# Reading a Mixed Surface: Replacements in a Three-Helix Minibinder

The target is a B12-binding domain-containing protein from bacteria, possibly shown here as one domain of a longer chain. The chosen site poses a mixed chemical problem. Greasy side chains lie beside acidic ones, a basic residue sits near the edge, and a glycine-rich loop offers little but its backbone. A binder must cover the greasy parts, answer the charges and satisfy the loop's polar groups, all from one rigid surface.

Structures and outcomes alike were computed from modelled interfaces, not measured by experiment. Whether any of these designs really binds is unknown.

Target sequence: MTTAPVRVLLSKSFIDSHDRAIKTVATALRDASMEVVLIDYETPEDVVVAALDEDVDVVGLSFMSGGQVDVTATVLDALRTRGAGDVPVVVGGTIRPFDVPALEKAGVAAVFRGGEKLSAMAETFDRLGRRRREEVARHGTR

Starting binder, 79 residues: SNRREILDRLKKMYNDFVEIENDEELSEEEKRRKKKTAVRKMIRFLRDAIKDADPEDRRYLRRLLKYLKLQFRDILENR

Co-folded model of the target and the binder:
Amino acid sequence: MTTAPVRVLLSKSFIDSHDRAIKTVATALRDASMEVVLIDYETPEDVVVAALDEDVDVVGLSFMSGGQVDVTATVLDALRTRGAGDVPVVVGGTIRPFDVPALEKAGVAAVFRGGEKLSAMAETFDRLGRRRREEVARHGTR
Amino acid sequence: SNRREILDRLKKMYNDFVEIENDEELSEEEKRRKKKTAVRKMIRFLRDAIKDADPEDRRYLRRLLKYLKLQFRDILENR
């Protein structure tokens, strides 16, 4: 085993006061030997700036009150504009079945609606992060 | 700073939204109506704060307002 840990940014809206769910996910990822940066966003740009500043491999967005499709699309578009469109975005939390097709069409790499084991979520984050690193290494910087 | 006070006030106003959501005596239609009112109060508060802000804070608060509206678009549009 030879590579640096996958680095994950997890974020939720500043207005959503419940942080136990996102902290539980963060703990599970850290237990799986990933590094986790945890922030609250005031605007979607906060997520993008943090992802670039921390050189993350994966971004996770946790939703409770709203913005599932609109905020995610904004983050994806901004990552692409900044040359970081290769960073996979995962969404979770309170996700209505109605929103899933739009999220997938926007390019979300995974959607967690509940019922998933924490270990399966961690495996998904790790796989996505390692795959991104392998693609970057093979094709150079982009 | 004034920014921190605005954010803290928005969080407190959001508590009304949470209480409405958890109220077992309200119908789904009543919850939607009351949640919409709660969000509109937050928007009105933020618009008033924008009027009083200096130029740099105003730019930030307008972005905050834009994305708060996106976050609550479904409730504002009766979806």

On the target, Phe14, Ile15 and Met64 form much of the greasy surface. Glu42, Asp70 and Asp99 carry negative charge, Arg96 is positive, and Ser65, Gly66 and Gly67 belong to the loop. The binder is a bundle of three helices, and in the starting model helices 1 and 3 made most of the contacts. Each variant below was built on the current lead, the best design up to that point.

## Leucine 64 to tyrosine, with glutamine 71 to valine

Both positions are on the binder's helix 3. Leu64 lay against target Phe14 and Glu42. Gln71 hydrogen-bonded to target Ser13 and Ser65 and rested on Gly66, while its backbone bonded to that of Gly67.

This variant came out behind in the prediction, so the starting design remained the current lead. Tyr64 touched Glu42 and Thr43 but no longer Phe14. Val71 kept the Gly66 contact and the backbone bond, but lost both side-chain hydrogen bonds. Valine's side chain cannot form such bonds, which probably hurt, though the whole pose also shifted and the two replacements were not separated.

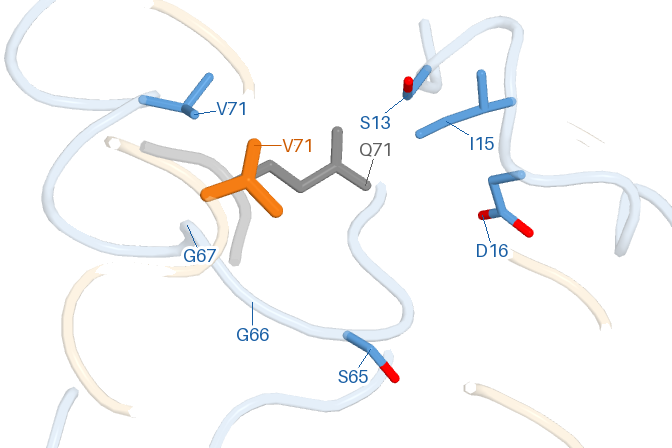
Close-up of glutamine 71 to valine, with the old side chain in gray, the new one in orange and target residues Ser13, Ile15, Asp16, Ser65, Gly66, Gly67 and Val71 in blue. In every panel, a dashed line is a polar contact in that particular model; some don't hold up in repeat predictions, and the text doesn't count them.

## Glutamic acid 5 to methionine, with glutamine 71 to histidine

Binder Glu5, on helix 1, had no steady contact with the target. Gln71 still had the polar contacts just described.

The pair came out ahead in the prediction and became the current lead. Met5 touched nothing on the target either. His71 lay against Ile15, Gly66 and Gly67, its side chain hydrogen-bonded to the backbone of Ser65 and Gly66, and its own backbone bond to Gly67 persisted. Histidine's flat, polar ring may suit a loop that offers both surface and backbone groups, but the pair was not tested apart.

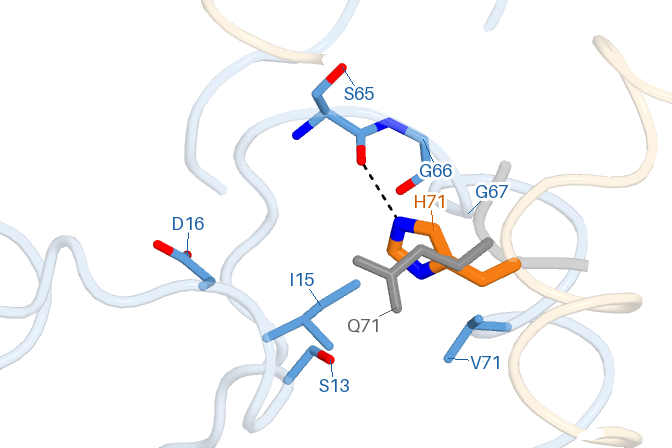
Close-up of glutamine 71 to histidine, with target residues Ser13, Ile15, Asp16, Ser65, Gly66, Gly67 and Val71.

## Leucine 70 to glutamic acid, with arginine 73 to glutamic acid

In the current lead, binder Leu70 on helix 3 nestled against target Asp70, Val71 and Thr74. One turn along, binder Arg73 formed a salt bridge with the same Asp70.

With both replaced, the variant came out far behind, and the lead was unchanged. The model no longer placed the binder reliably, so no new contacts can be read. The likely reason is charge: two acids were brought to a patch that already held target Asp70, and the salt bridge had lost its positive partner.

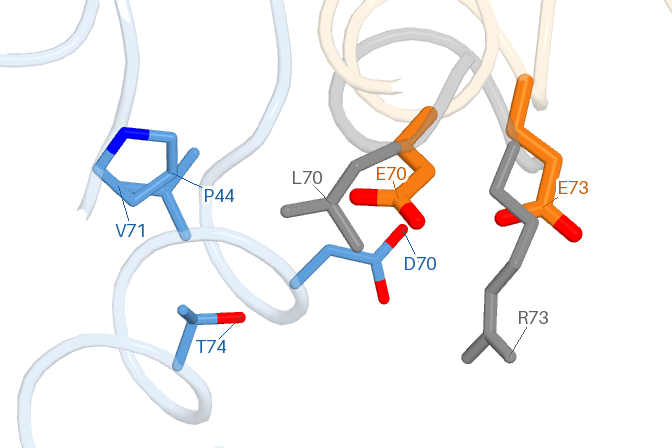
Close-up of leucine 70 to glutamic acid and arginine 73 to glutamic acid, with target residues Pro44, Asp70, Val71 and Thr74.

## Arginine 73 to tyrosine

Here binder Arg73 was replaced alone, putting its salt bridge and its packing with target Asp70 at stake.

The variant came out far behind in the prediction and was not carried forward. Tyr73 only grazed Asp70. Tyrosine is neutral at ordinary pH and cannot replace arginine's charge, so the lost salt bridge is the probable cause. Several contacts on helix 1 also shifted, including Tyr14's hydrogen bond to the backbone of target Ser65, which disappeared.

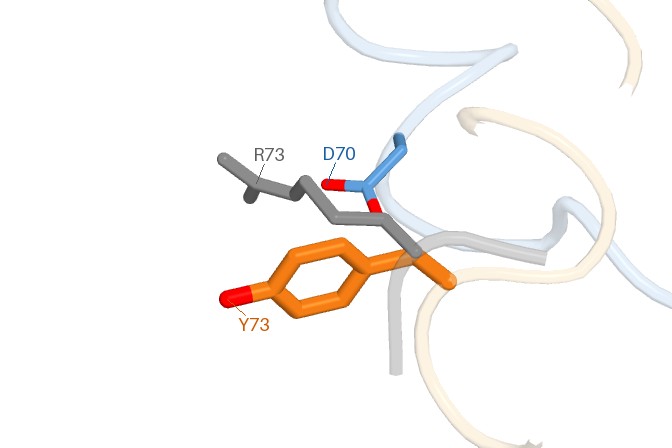
Close-up of arginine 73 to tyrosine, with target residue Asp70.

## Leucine 70 to methionine

Binder Leu70 still covered target Asp70, Val71 and Thr74. Methionine is also nonpolar, but longer and more flexible.

The prediction put this variant level with the current lead, which stayed in place. Met70 kept Asp70 and Val71 but gave up Thr74, while neighboring Tyr67 gained contact with Val71. One greasy side chain had probably done much the same work as the other.

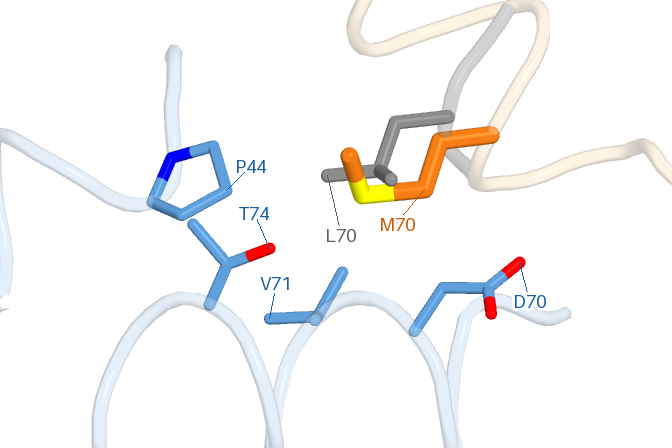
Close-up of leucine 70 to methionine, with target residues Pro44, Asp70, Val71 and Thr74.

## Lysine 35 to methionine

Binder Lys35, on helix 2, made no steady contact with the target.

The variant nevertheless came out ahead and became the current lead. Met35 touched nothing on the target either, so the contacts do not explain the gain.

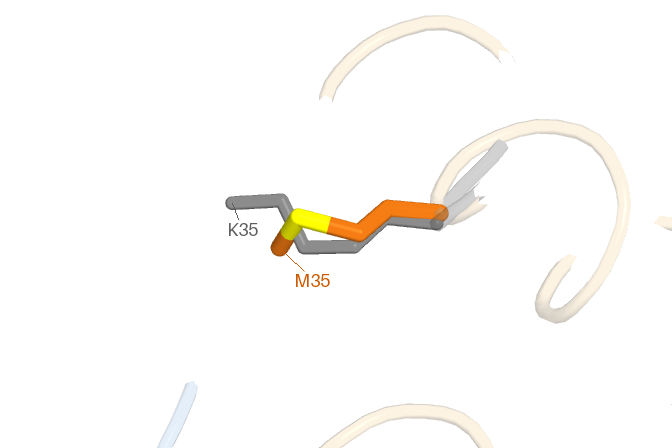
Close-up of lysine 35 to methionine, where no target residue is close enough to be drawn.

## Tyrosine 60 to leucine, with leucine 70 to tyrosine

Both residues are on helix 3. Binder Tyr60 hydrogen-bonded to target Glu42 and lay against it, while Leu70 covered Asp70, Val71 and Thr74.

This pair came out far behind, leaving the lead as it was. The binder was not placed with confidence, so neither new side chain has a contact worth reading. Leucine cannot hydrogen-bond to Glu42 through its side chain, and tyrosine is bulkier than the leucine it replaced. Either change could have contributed.

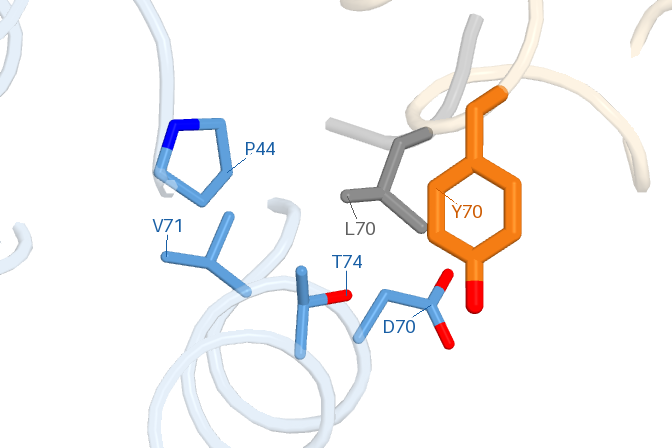
Close-up of leucine 70 to tyrosine, with target residues Pro44, Asp70, Val71 and Thr74.

## Leucine 7 to isoleucine

Binder Leu7, on helix 1, rested against target Phe14. Isoleucine has the same size and greasiness but branches closer to the backbone.

The outcome was about even with the current lead, which was kept. Ile7 held on to Phe14, in keeping with so mild a change. Elsewhere, binder Arg63 gained a salt bridge with target Asp46, while Lys11 lost contact with Phe14 and His71 with Ile15.

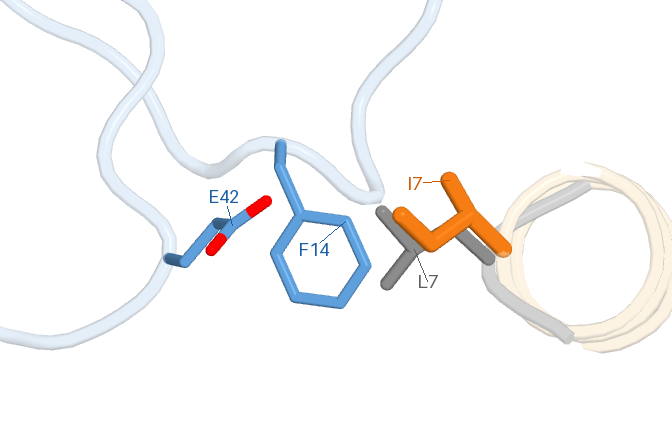
Close-up of leucine 7 to isoleucine, with target residues Phe14 and Glu42.

## Leucine 64 to aspartic acid, with tyrosine 67 to tryptophan

Binder Leu64 covered target Phe14 and Glu42. Tyr67, also on helix 3, hydrogen-bonded to Ser13 and lay among Phe14, Tyr41, Glu42, Thr43 and Pro44.

The variant came out far behind and was dropped. Asp64 sat near Glu42, negative beside negative. Trp67 kept most of the packing but lost the hydrogen bond to Ser13. Repulsion at position 64 is a likely contributor, though the tryptophan's share cannot be separated.

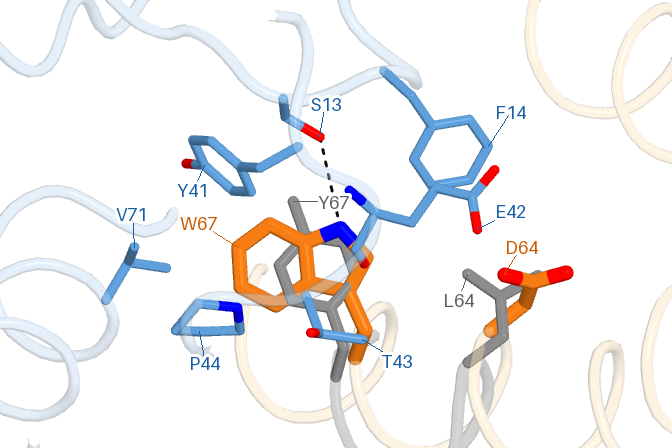
Close-up of tyrosine 67 to tryptophan and leucine 64 to aspartic acid, with target residues Ser13, Phe14, Tyr41, Glu42, Thr43, Pro44 and Val71.

## Asparagine 2 to methionine, with histidine 71 to glutamine

Binder Asn2, near the start of helix 1, had no steady target contact. His71 touched Ile15, Gly66 and Gly67 and bonded to the backbone of Ser65 and Gly66. Glutamine would restore the starting residue there.

The pair came out far behind in the prediction, and the lead kept its histidine. Gln71 bonded to Ser13 and to the backbone of Ser65, but lost its neighbor's grip on Ile15 and the bond to Gly66's backbone. That thinner contact probably mattered, although Met2, which touched nothing, was not tested alone.

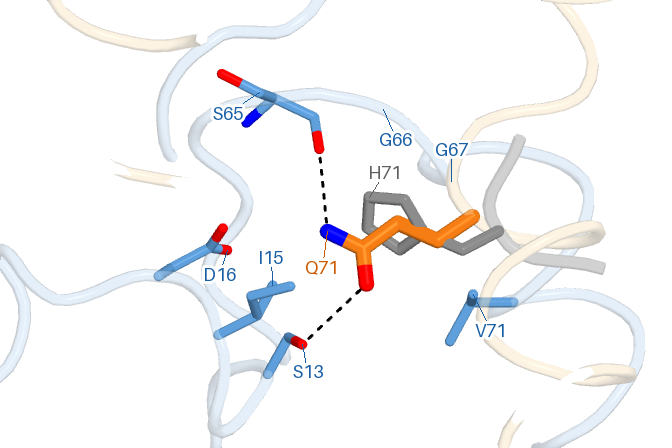
Close-up of histidine 71 to glutamine, with target residues Ser13, Ile15, Asp16, Ser65, Gly66, Gly67 and Val71.

## Arginine 63 to phenylalanine

Binder Arg63, on helix 3, made only marginal contact with target Thr43.

The variant came out far behind, and the lead stood. The model lost confidence in the binder's placement. A large greasy ring may be poorly suited to this sparsely contacted position, but the old contacts alone do not account for so large a drop.

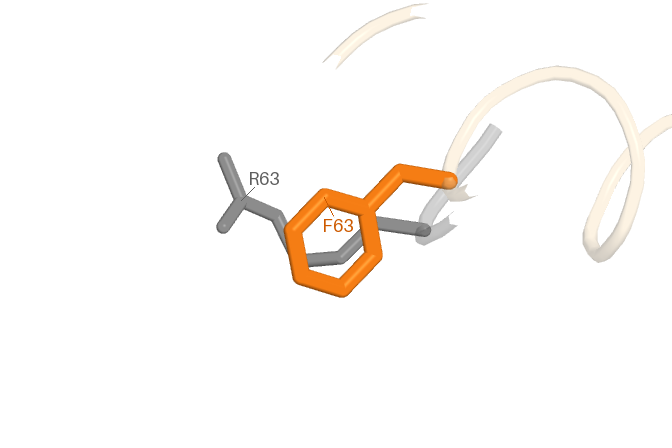
Close-up of arginine 63 to phenylalanine, where no target residue is close enough to be drawn.

## Arginine 63 to glutamic acid

The same binder residue, with the same slight touch on Thr43, was now given the opposite charge.

This variant finished level with the current lead and was not adopted. Glu63 brushed Thr43 much as arginine had. With so little contact, the sign of the charge probably counted for little.

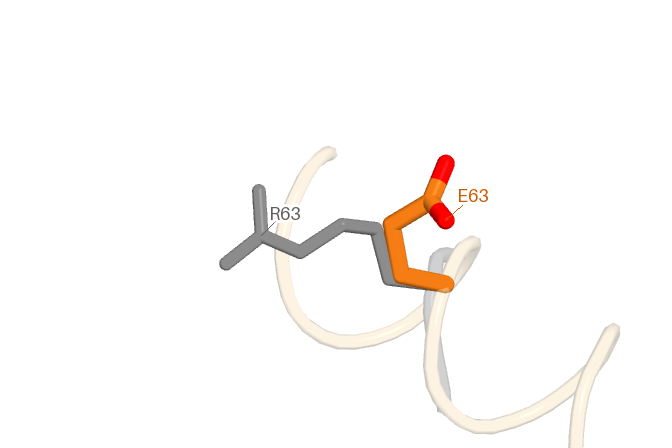
Close-up of arginine 63 to glutamic acid, where no target residue is close enough to be drawn.

## Leucine 7 to lysine, with asparagine 22 to phenylalanine

Both residues are on helix 1. Binder Leu7 lay against target Phe14, while Asn22 had no steady contact.

The pair came out ahead in the prediction and became the current lead. Lys7 still lay along Phe14 and added a salt bridge with Glu42. Phe22 reached Met64 and Thr94. A positive charge facing an acid and a greasy ring meeting methionine are both plausible gains, but their shares are unknown.

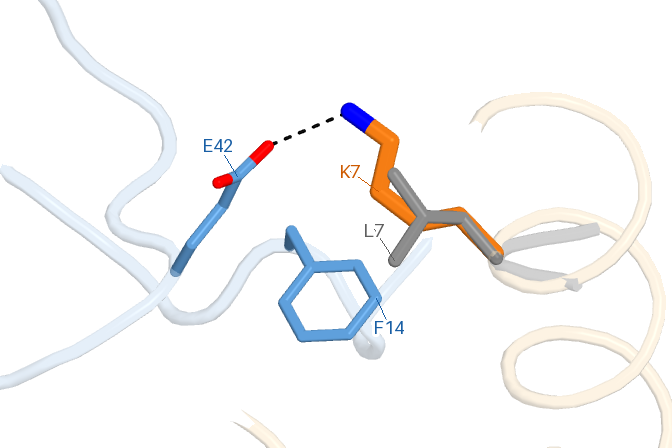
Close-up of leucine 7 to lysine, with target residues Phe14 and Glu42.

## Aspartic acid 74 to glutamic acid

Binder Asp74, on helix 3, formed a salt bridge with target Arg96 but also sat near the like-charged Asp70 and Asp99.

The variant ran even with the current lead, which was retained. Glu74 kept the salt bridge, and the close approach to the two acids was no longer seen. Both side chains carry the same charge, which probably explains the similar outcome.

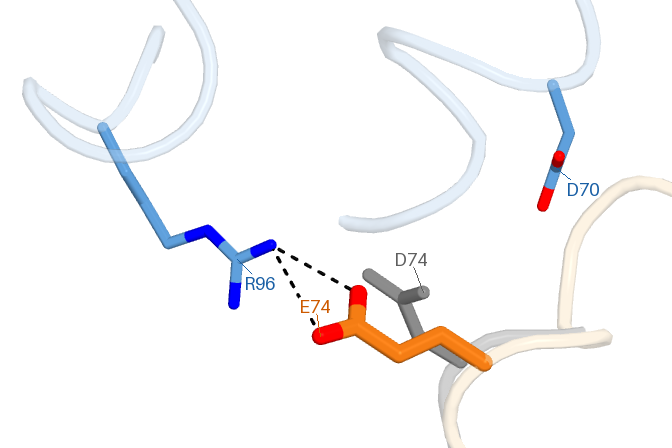
Close-up of aspartic acid 74 to glutamic acid, with target residues Asp70 and Arg96.

## Tyrosine 60 to histidine, with leucine 64 to isoleucine

Binder Tyr60 bonded to and lay against target Glu42; Leu64 covered Phe14 and Glu42.

Again the prediction showed no real difference, and the lead remained. His60 kept the hydrogen bond but not the packing, and Ile64 kept Phe14 but not Glu42. The main character of each contact survived, which may be why little changed.

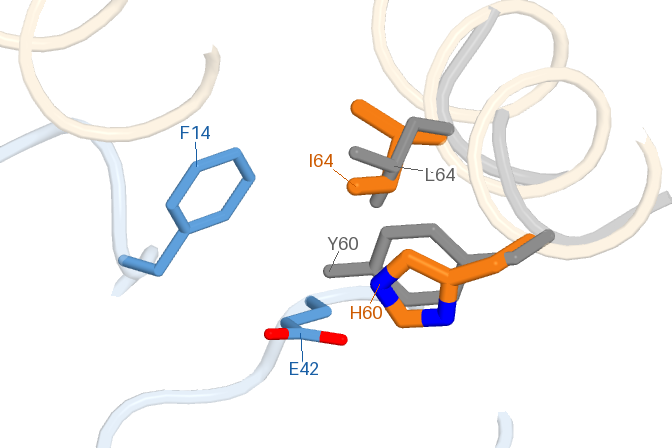
Close-up of leucine 64 to isoleucine and tyrosine 60 to histidine, with target residues Phe14 and Glu42.

## Arginine 63 to lysine, with aspartic acid 74 to glutamic acid

Binder Arg63 still only skimmed Thr43, and Asp74 still paired with Arg96 near two target acids.

This variant, too, matched the current lead without displacing it. Lys63 touched Thr43 just as lightly, and Glu74 held the salt bridge. Both replacements preserved charge, consistent with the small effect.

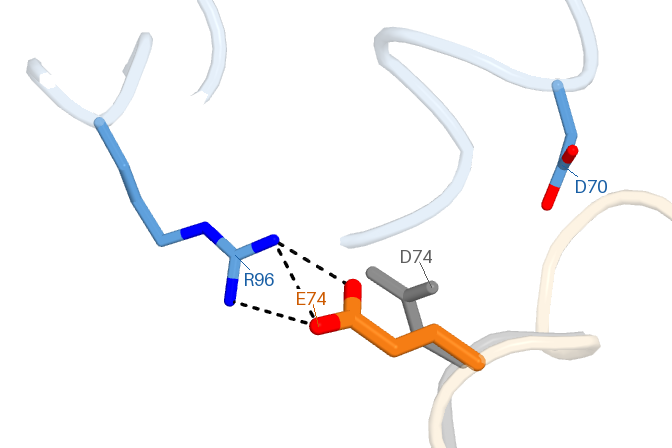
Close-up of aspartic acid 74 to glutamic acid, with target residues Asp70 and Arg96.

## The final design

The overall best was the variant that introduced Lys7 and Phe22, which also carried Met5, Met35 and His71 from earlier leads. It came out far ahead of the starting design in the prediction.

Final binder: SNRRMIKDRLKKMYNDFVEIEFDEELSEEEKRRKMKTAVRKMIRFLRDAIKDADPEDRRYLRRLLKYLKLHFRDILENR

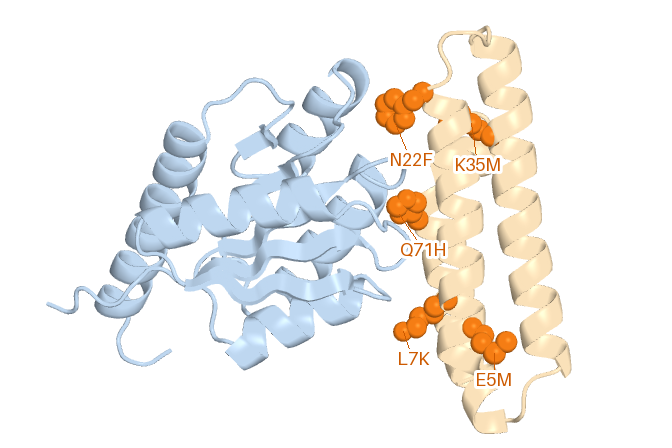
The whole final complex, with the target in pale blue, the binder in pale orange and the side chains that differ from the start as orange spheres.

## What this target wants from a binder

The predictions favor a binder that meets each part of the site in kind. Against the target's glycine-rich loop, position 71 favored histidine; valine and glutamine fared worse, though always alongside another replacement. Position 70 favored a flexible greasy side chain, leucine or methionine, while glutamic acid and tyrosine appeared only in failing pairs.

Charge needs matching. Arginine 73 opposite target Asp70 is the clearest case, since tyrosine alone was costly there. An acid at 74, of either length, suited Arg96. Lysine 7 could answer Glu42 while still covering Phe14, and it arrived with Phe22, which reached Met64 and Thr94.

Around Phe14 and Glu42, position 64 tolerated leucine or isoleucine, and position 60 tyrosine or histidine, both able to hydrogen-bond. Tyrosine 67 is best kept, though its only replacement was tested beside an unfavorable acid. Position 63 accepted either charge but not phenylalanine.

The things to avoid are added acids near Glu42 or Asp70, and the loss of polar partners. Methionines 5 and 35 came with gains that their contacts do not explain, so they offer no general rule.